Scientist: Which surface of the target, a Pirin N-terminal domain-containing protein from Bacteroidota, does this 85-residue minibinder cover?

The target is: MEIISILLEDDLLHIDDMGNSTVIKAGDIQVMSAGTGVSHSEFNKNQDKDVKFLQIWIIPNKKNVAPRYDQVSIKDLETTNSLTQILSPNKNEKRVRIHQIAWFHLGNYEVIKQIFTH

The starting binder is: GRSFYFAFRIDDDPNRIRPFYPPDPPDRNPPLLIGPLFRLSPGQRRELRVRREPGRIRAEVYIDGELRRVVVFFIDPDGEFHFVV

The predicted pose of the binder on its target:
Amino acid sequence: MEIISILLEDDLLHIDDMGNSTVIKAGDIQVMSAGTGVSHSEFNKNQDKDVKFLQIWIIPNKKNVAPRYDQVSIKDLETTNSLTQILSPNKNEKRVRIHQIAWFHLGNYEVIKQIFTH
Amino acid sequence: GRSFYFAFRIDDDPNRIRPFYPPDPPDRNPPLLIGPLFRLSPGQRRELRVRREPGRIRAEVYIDGELRRVVVFFIDPDGEFHFVV
């Protein structure tokens, strides 16, 4: 299973059974391949702030991959009231990749009631 | 294999995130599950346990040690992970 986390507000502490202990900051995208199995925890260590994040699970196009972890900033890609591509299967040193032929786009939208017509 | 296009809209309603597809031809059954927008209050812990089982993948979500969600994905008999078109 490919696990994609997008941090929207504040910081999240990630700890997993592969030995990773990292902070994911707002504006980061993190990917993890579970491979044959993984356990991980996310902590909000802030004293007075909520952490907000989106997590997406996708089935890989390849079985028996090694568990892995990767993280990059997408702050320079963020847009308001439009979509920008934040993940692609093409090799790019500035973007994370997953074991699937997939493109992910993200957009932040200002307050008007939810109409998903795009 | 098949190709997938996903887009995520984040707005002022933090519980309203939906995938959408290009107009032609959309994949109606993608190998994708979107969790809700997660909000963790100060000191909260979320744990995701993922394991491969015979013919399936099992994912369990705990919040402060309490099991909140179980999701199972099936693997076809030839051992490839499949998505439905």
């Amino acid at each position: 299973m490919e696990i994609i986390s997008i941090l929207l507000e504040d910081d999240l502490l990630h700890i997993d059974d592969m030995g990773n202990s990292t902070v994911i900051k707002a504006g980061d995208i993190q990917v993890m391949s579970a491979g044959t199995g993984v356990s991980h925890s996310e902590f909000n260590k802030n004293q007075d702030k909520d952490v907000k994040f989106l997590q997406i699970w996708i089935i890989p196009n390849k079985k028996n991959v090694a568990p892995r972890y990767d993280q990059v900033s997408i702050k320079d890609l963020e847009t308001t009231n439009s979509l920008t591509q934040i993940l692609s299967p093409n090799k790019n040193e500035k973007r994370v990749r997953i074991h699937q032929i997939a493109w992910f786009h993200l957009g932040n939208y200002e307050v008007i009631k939810q109409i998903f017509t795009h | 294999g098949r190709s997938f296009y996903f887009a995520f809209r984040i707005d002022d309603d933090p519980n309203r995130i939906r995938p959408f597809y290009p107009p032609d031809p959309p994949d109606r059954n993608p190998p994708l599950l979107i969790g809700p927008l997660f909000r963790l209050s100060p000191g909260q812990r979320r744990e995701l346990r993922v394991r491969r089982e015979p013919g399936r993948i099992r994912a369990e979500v705990y919040i402060d040690g309490e099991l909140r969600r179980v999701v199972v994905f099936f693997i076809d008999p030839d051992g490839e992970f499949h998505f439905v078109v």

Colleague: It covers exposed strands, pairing backbones around target H40 to N44, V51 to I59 and I101 to Y109, and shielding hydrophobic target residues such as F53, I56, W57 and F104. All structures and outcomes here are computed, and none is measured. Each variant is compared with the template, the best design so far. Replacements are always in the binder, and their contact partners are in the target.

Scientist: What does F6L+F8Y+R9V+F81W do? Binder F6 and F8 share target F104, R9 meets Y109, and F81 covers I59 and P60.

Colleague: Predicted affinity is about the same, so the starting design remains the template. Binder L6 takes over the contacts of F8, Y8 moves to target L8 and L106, V9 reaches V111, and W81 keeps I59. The strand apparently slides along, exchanging comparable contacts.

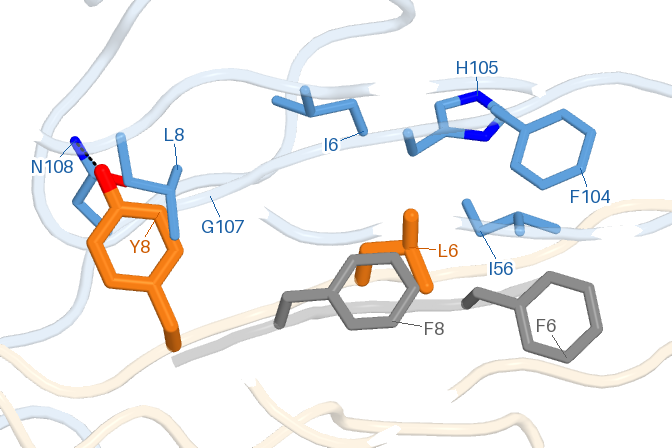
F8Y and F6L near target I56, F104 and N108, binders superimposed, with old side chains gray, new ones orange and target residues blue. Here and below, any dashes link polar atoms that lie close in one sampled model; the description keeps to bonds found in a majority of the models.

Scientist: And P14R+L48V? Binder loop residue P14 has no lasting partner, while strand residue L48 touches target I3, H40 and W57.

Colleague: Predicted affinity is higher, and this becomes the template. Binder R14 lies against target L8 and forms a salt bridge with E9, while V48 keeps H40 and W57. The charge pair may help, but neither replacement is tested alone.

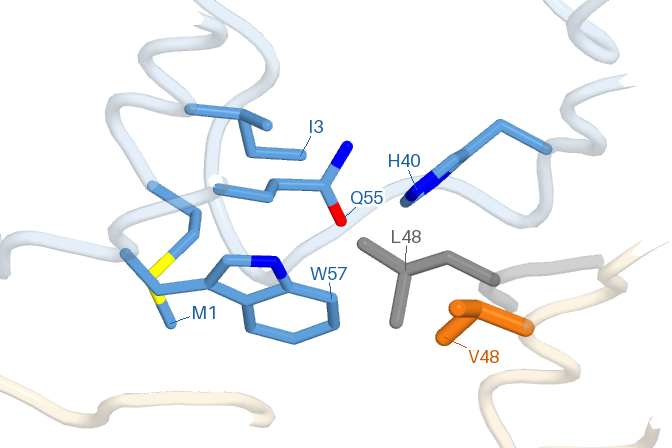
L48V among target I3, H40 and W57.

Scientist: What about R14Y+P42Y? Binder R14 has that salt bridge, and P42 rests on the target loop from Q47 to K49.

Colleague: The pair lowers predicted affinity and is dropped. Binder Y14 finds no stable partner, and Y42 shifts toward target K45, N46 and Q47. Either the lost charge or the altered loop fit could be responsible.

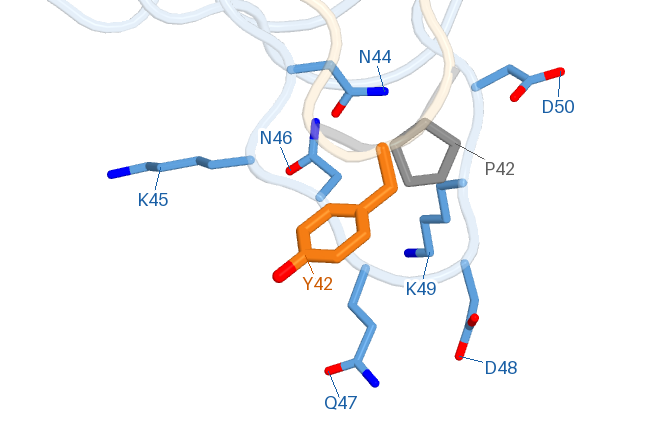
P42Y beside target N44 through D50.

Scientist: How does P36M fare? That binder loop proline only grazes target F53 and L54.

Colleague: Predicted affinity is essentially unchanged, and the template stays. Binder M36 pairs its backbone with target Q55 and touches W57, but binder F38 loses Q55. Gains and losses may cancel.

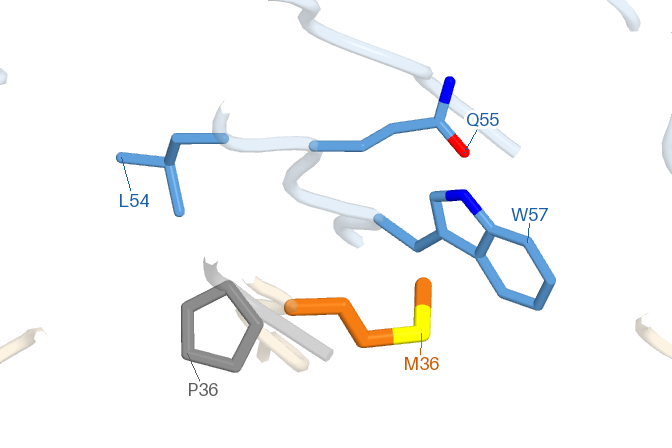
P36M with target L54, Q55 and W57.

Scientist: And I34L+F38V? In the binder's strands, I34 brushes target Q55, while F38 leans on F53 and Q55.

Colleague: This variant has higher predicted affinity and takes over as template. Binder L34 reaches target I56, and V38 retains both backbone pairing and packing with F53. Better hydrophobic coverage is a plausible reason, though the two effects cannot be separated.

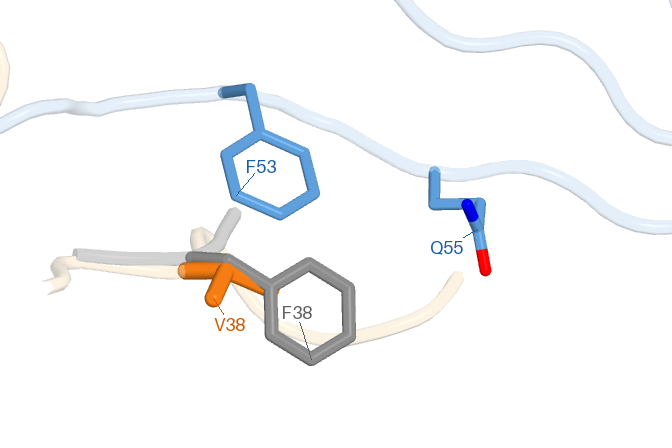
F38V next to target F53 and Q55.

Scientist: What happens with F8M+D13S? Binder F8 sits against target I56 and F104, and the loop backbone at D13 hydrogen-bonds to K52.

Colleague: There is little change in predicted affinity, so neither is kept. Binder M8 holds the same hydrophobic partners without the backbone pairing, S13 loses contact, and the binder shifts. Methionine seems an adequate nonpolar substitute.

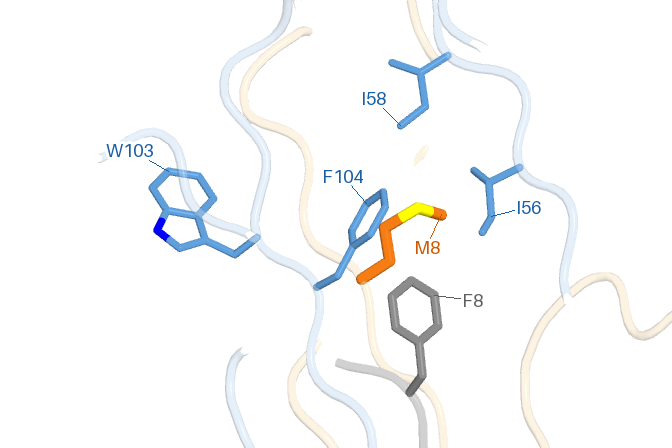
F8M near target I56 and F104, with the binders superimposed.

Scientist: Consider P19A+Y21V+L32Y+L33F. Binder P19 and Y21 lack persistent contacts; strand residue L32 touches target I56, I58 and F104, and L33 pairs with W57.

Colleague: Predicted affinity is higher, so all four enter the template. Binder Y32 rests on target I58, F33 pairs with and lies against W57, and A19 and V21 remain off the interface. Aromatic packing on tryptophan might help, as might changes within the binder's fold.

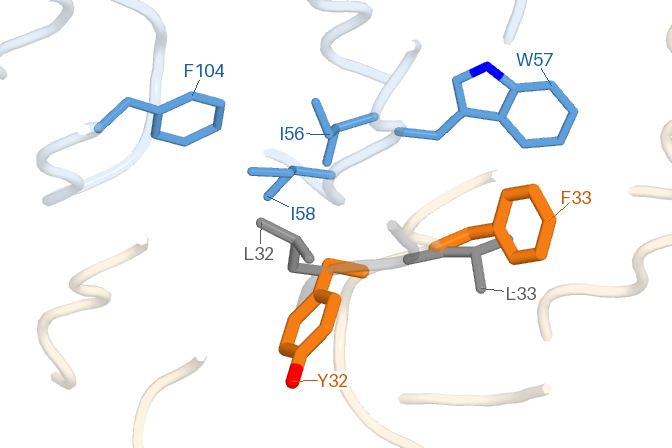
L32Y and L33F with target I56, W57, I58 and F104.

Scientist: What about R46Y? This binder strand arginine forms a salt bridge with target E42, hydrogen-bonds to Q55 and touches F53.

Colleague: Predicted affinity is far lower, so arginine stays. The binder docks differently, with its Y46 at target I58, Q100 and A102. Tyrosine probably cannot replace the long, charged side chain linking target E42 and Q55.

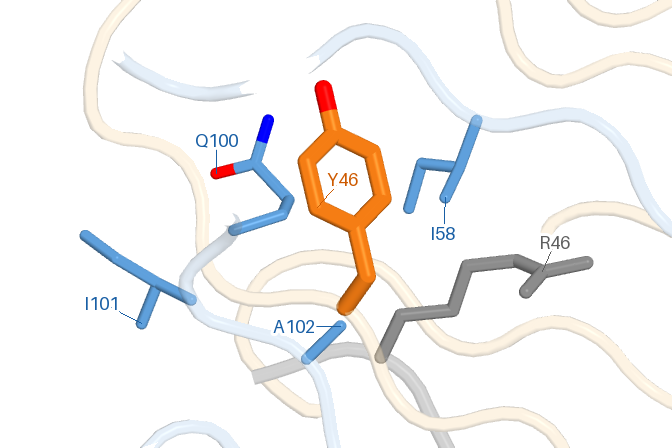
R46Y near target I58, Q100, I101 and A102, with the binders superimposed.

Scientist: And I10Y+E47T? Binder I10 nestles against target L8 and L106 and pairs with G107 and Y109; binder E47 touches S41.

Colleague: With lower predicted affinity, this variant is set aside. Binder Y10 keeps only target L8, while T47 hydrogen-bonds to S41. The bulky ring may disrupt strand pairing, although its effect is not isolated.

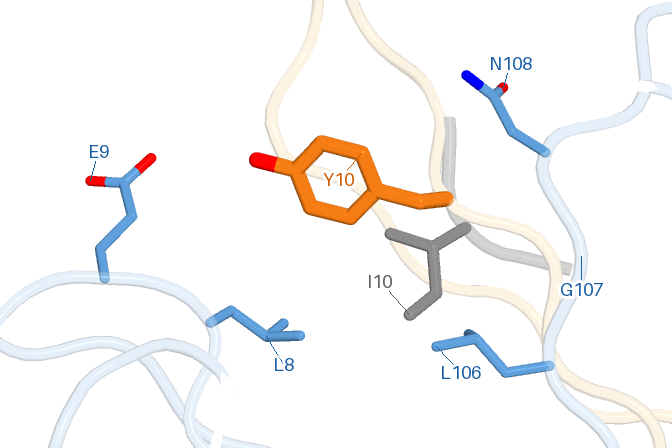
I10Y beside target L8, L106 and G107.

Scientist: How about V50Q+F73L? Binder V50 lies along target G37 and V38, and F73 contacts M1 and W57.

Colleague: Predicted affinity holds roughly level, and the template is unchanged. Binder Q50 adds a hydrogen bond to the backbone of target V38, and L73 touches I59. Binder F83 now covers target M1 and W57, perhaps compensating for the missing ring.

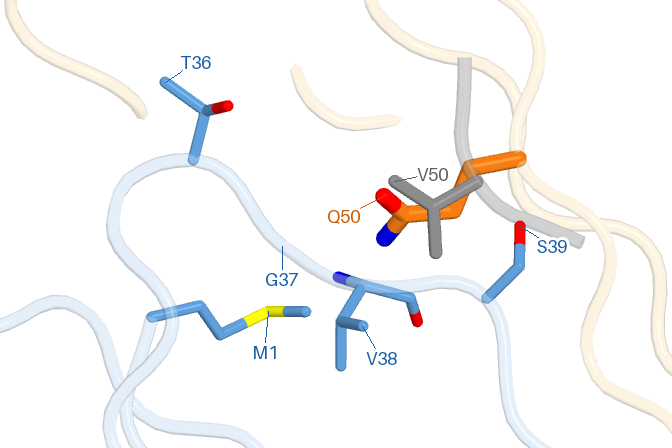
V50Q alongside target G37, V38 and S39.

Scientist: What does F4A do? Binder F4 touches target Q100 and A102 and pairs with I101 and W103.

Colleague: It leaves predicted affinity about where it is and is not adopted. Binder A4 preserves the strand pairing, which suggests that the backbone matters more than the ring here.

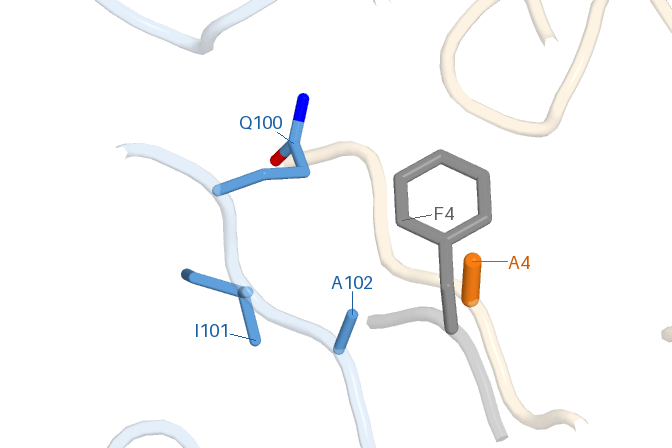
F4A with target Q100, I101 and A102.

Scientist: And F8Y alone? Binder F8 now sits among target I6, L54, I56 and F104.

Colleague: Predicted affinity is lower, so phenylalanine remains. Binder Y8 moves to target L8 and L106, and binder I10 loses L106. The hydroxyl is probably unwelcome in the nonpolar pocket. Tyrosine also moves in the earlier combined variant, but there binder L6 fills the vacancy, possibly offsetting the cost.

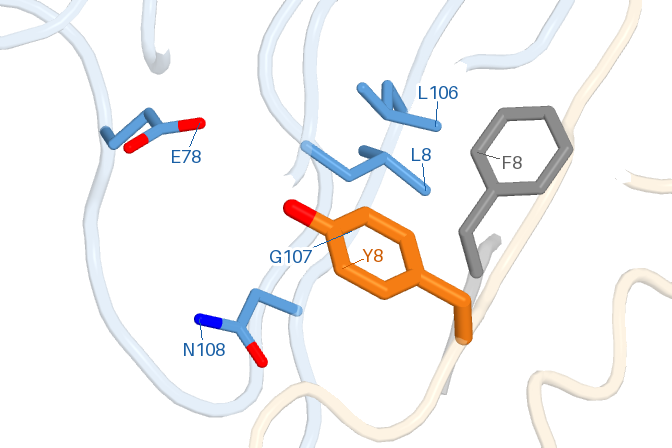
F8Y near target L8, L106, G107 and N108, with the binders superimposed.

Scientist: What about R68V? This binder strand position makes no sustained contact with the target.

Colleague: Higher predicted affinity makes this the template. Binder V68 has no partner either. Elsewhere, binder E80 gains a salt bridge with target K63, and binder R14 stops leaning on E9. The contacts offer no direct explanation.

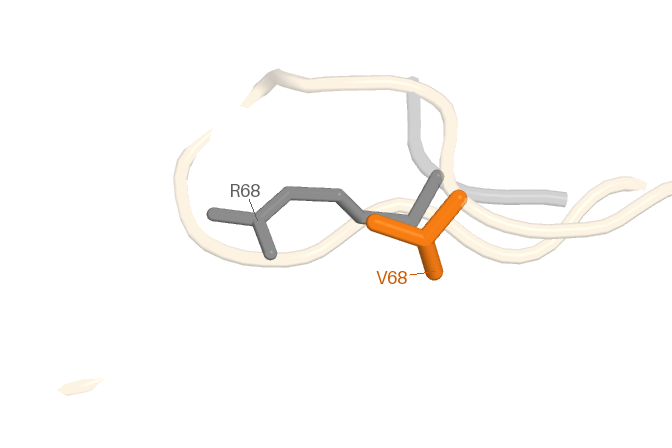
R68V, with no target residue near enough to draw.

Scientist: And F73K? From its strand, binder F73 covers target M1, W57 and I59.

Colleague: This gives far lower predicted affinity and is discarded. The binder sits differently, and its K73 has no consistent partner. Since the leucine-containing variant is tolerated, the likely problem is placing a charge in a hydrophobic cluster.

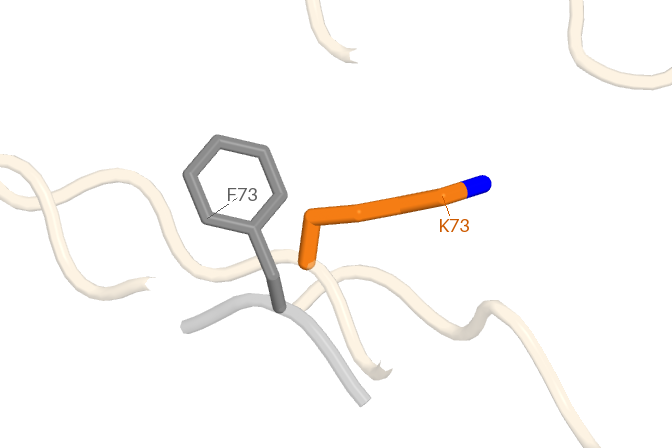
F73K with the binders superimposed and no target residue near enough to draw.

Scientist: How does R16E+I17F fare? Binder R16 has no regular partner, while its strand neighbour I17 touches target L8 and L54.

Colleague: Predicted affinity comes out lower, and the template stands. Binder E16 remains unengaged, and F17 keeps only target L54. The ring may fit poorly, though the charge reversal could also matter.

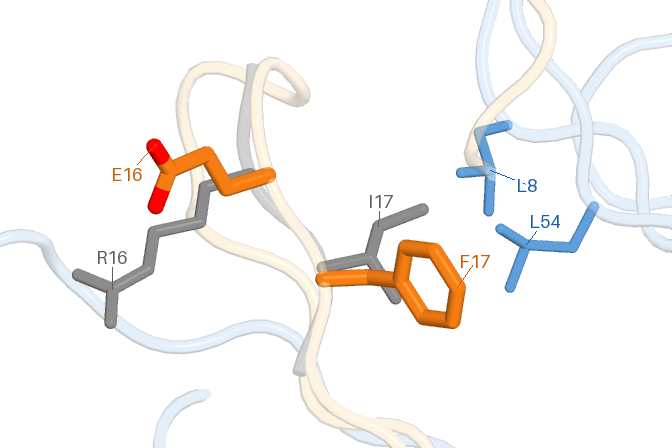
I17F and R16E with target L8 and L54.

Scientist: And I17F+Y32L? Binder I17 has those same partners, and Y32 rests on target I58.

Colleague: Again predicted affinity is lower, and neither is kept. Binder F17 misses target L8, while L32 touches I56 and I58. Suspicion falls on the shared I17F, but neither variant isolates it.

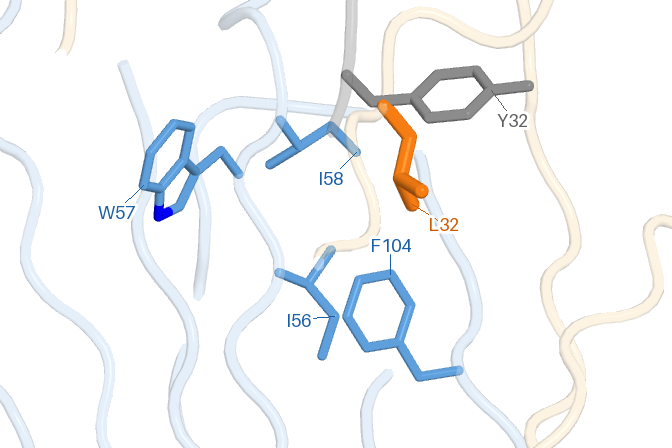
Y32L among target I56, W57, I58 and F104.

Scientist: Consider F6Q+F33E+R39Q+S41D. Binder F6 touches target I58 and F104, F33 covers W57, R39 forms a salt bridge with D50, and the backbone of binder S41 bonds to N44.

Colleague: Predicted affinity is much lower, so the template stays. Their backbone bonds survive, but binder Q6 loses target I58, and E33 stops covering W57. Binder Q39 trades its salt bridge for a hydrogen bond, while D41 brings negative charge near target D50. Lost hydrophobic packing and repulsion may both contribute.

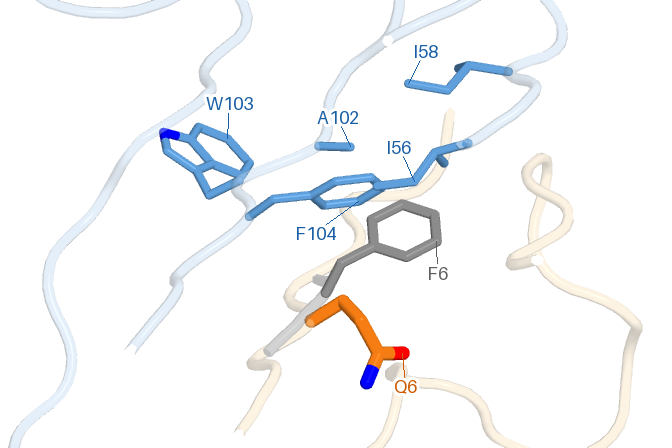
F6Q near target I56, I58 and F104.

Scientist: What about F20Y+P36N? Binder strand residue F20 has no stable partner, and P36 skims target F53 and L54.

Colleague: The result is far lower predicted affinity, and the pair is dropped. Neither new residue holds on to the target, the binder shifts, and its D11 and D12 lose contacts with target V111. Local contacts do not explain so large a loss; a change in binder shape is possible.

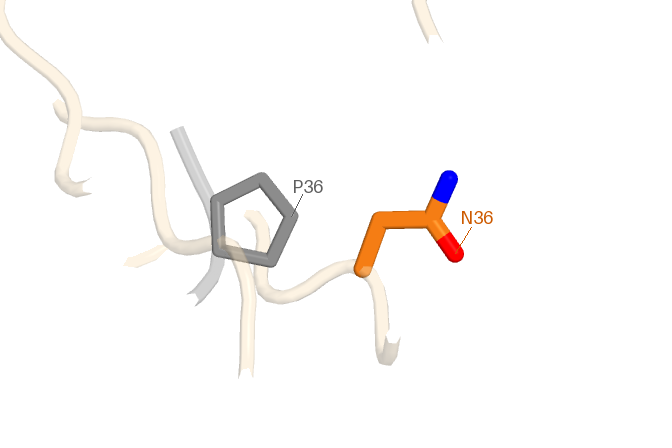
P36N with the binders superimposed and no target residue near enough to draw.

Scientist: Which design is best overall?

Colleague: The template carrying P14R+P19A+Y21V+L32Y+L33F+I34L+F38V+L48V+R68V. Its predicted affinity is far higher than at the start, and its interface is modelled with confidence.

Its sequence is: GRSFYFAFRIDDDRNRIRAFVPPDPPDRNPPYFLGPLVRLSPGQRREVRVRREPGRIRAEVYIDGELVRVVVFFIDPDGEFHFVV

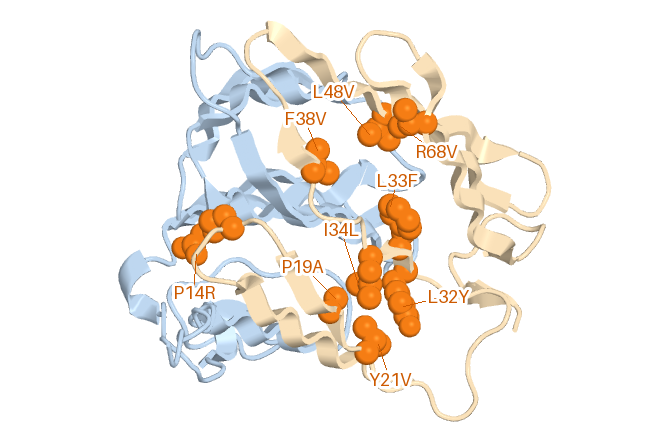
The whole final complex, with the target pale blue, the binder pale orange and side chains that differ from the start as orange spheres.

Scientist: So what does this target want from a binder?

Colleague: The predictions favor strands that pair with the target's backbone and cover its hydrophobic patches. Binder F6, F8 and L34 supply nonpolar side chains around target I56 and F104, while aliphatic I10 and I17 meet target L8. Aromatic binder Y32 covers target I58, and binder F33, V48 and F73 surround target W57. Binder positions 4, 38 and 48 accept smaller side chains.

They also favor complementary charges, most clearly binder R46 against target E42, with weaker evidence for binder R39 against target D50, binder E80 against target K63, and arginine at binder position 14. They argue against tyrosine at binder 8 or 46 and lysine at 73. Less certainly, because the replacements come in groups, they disfavor rings at binder 10 and 17, polar side chains at 6 and 33, and an acidic residue beside target D50.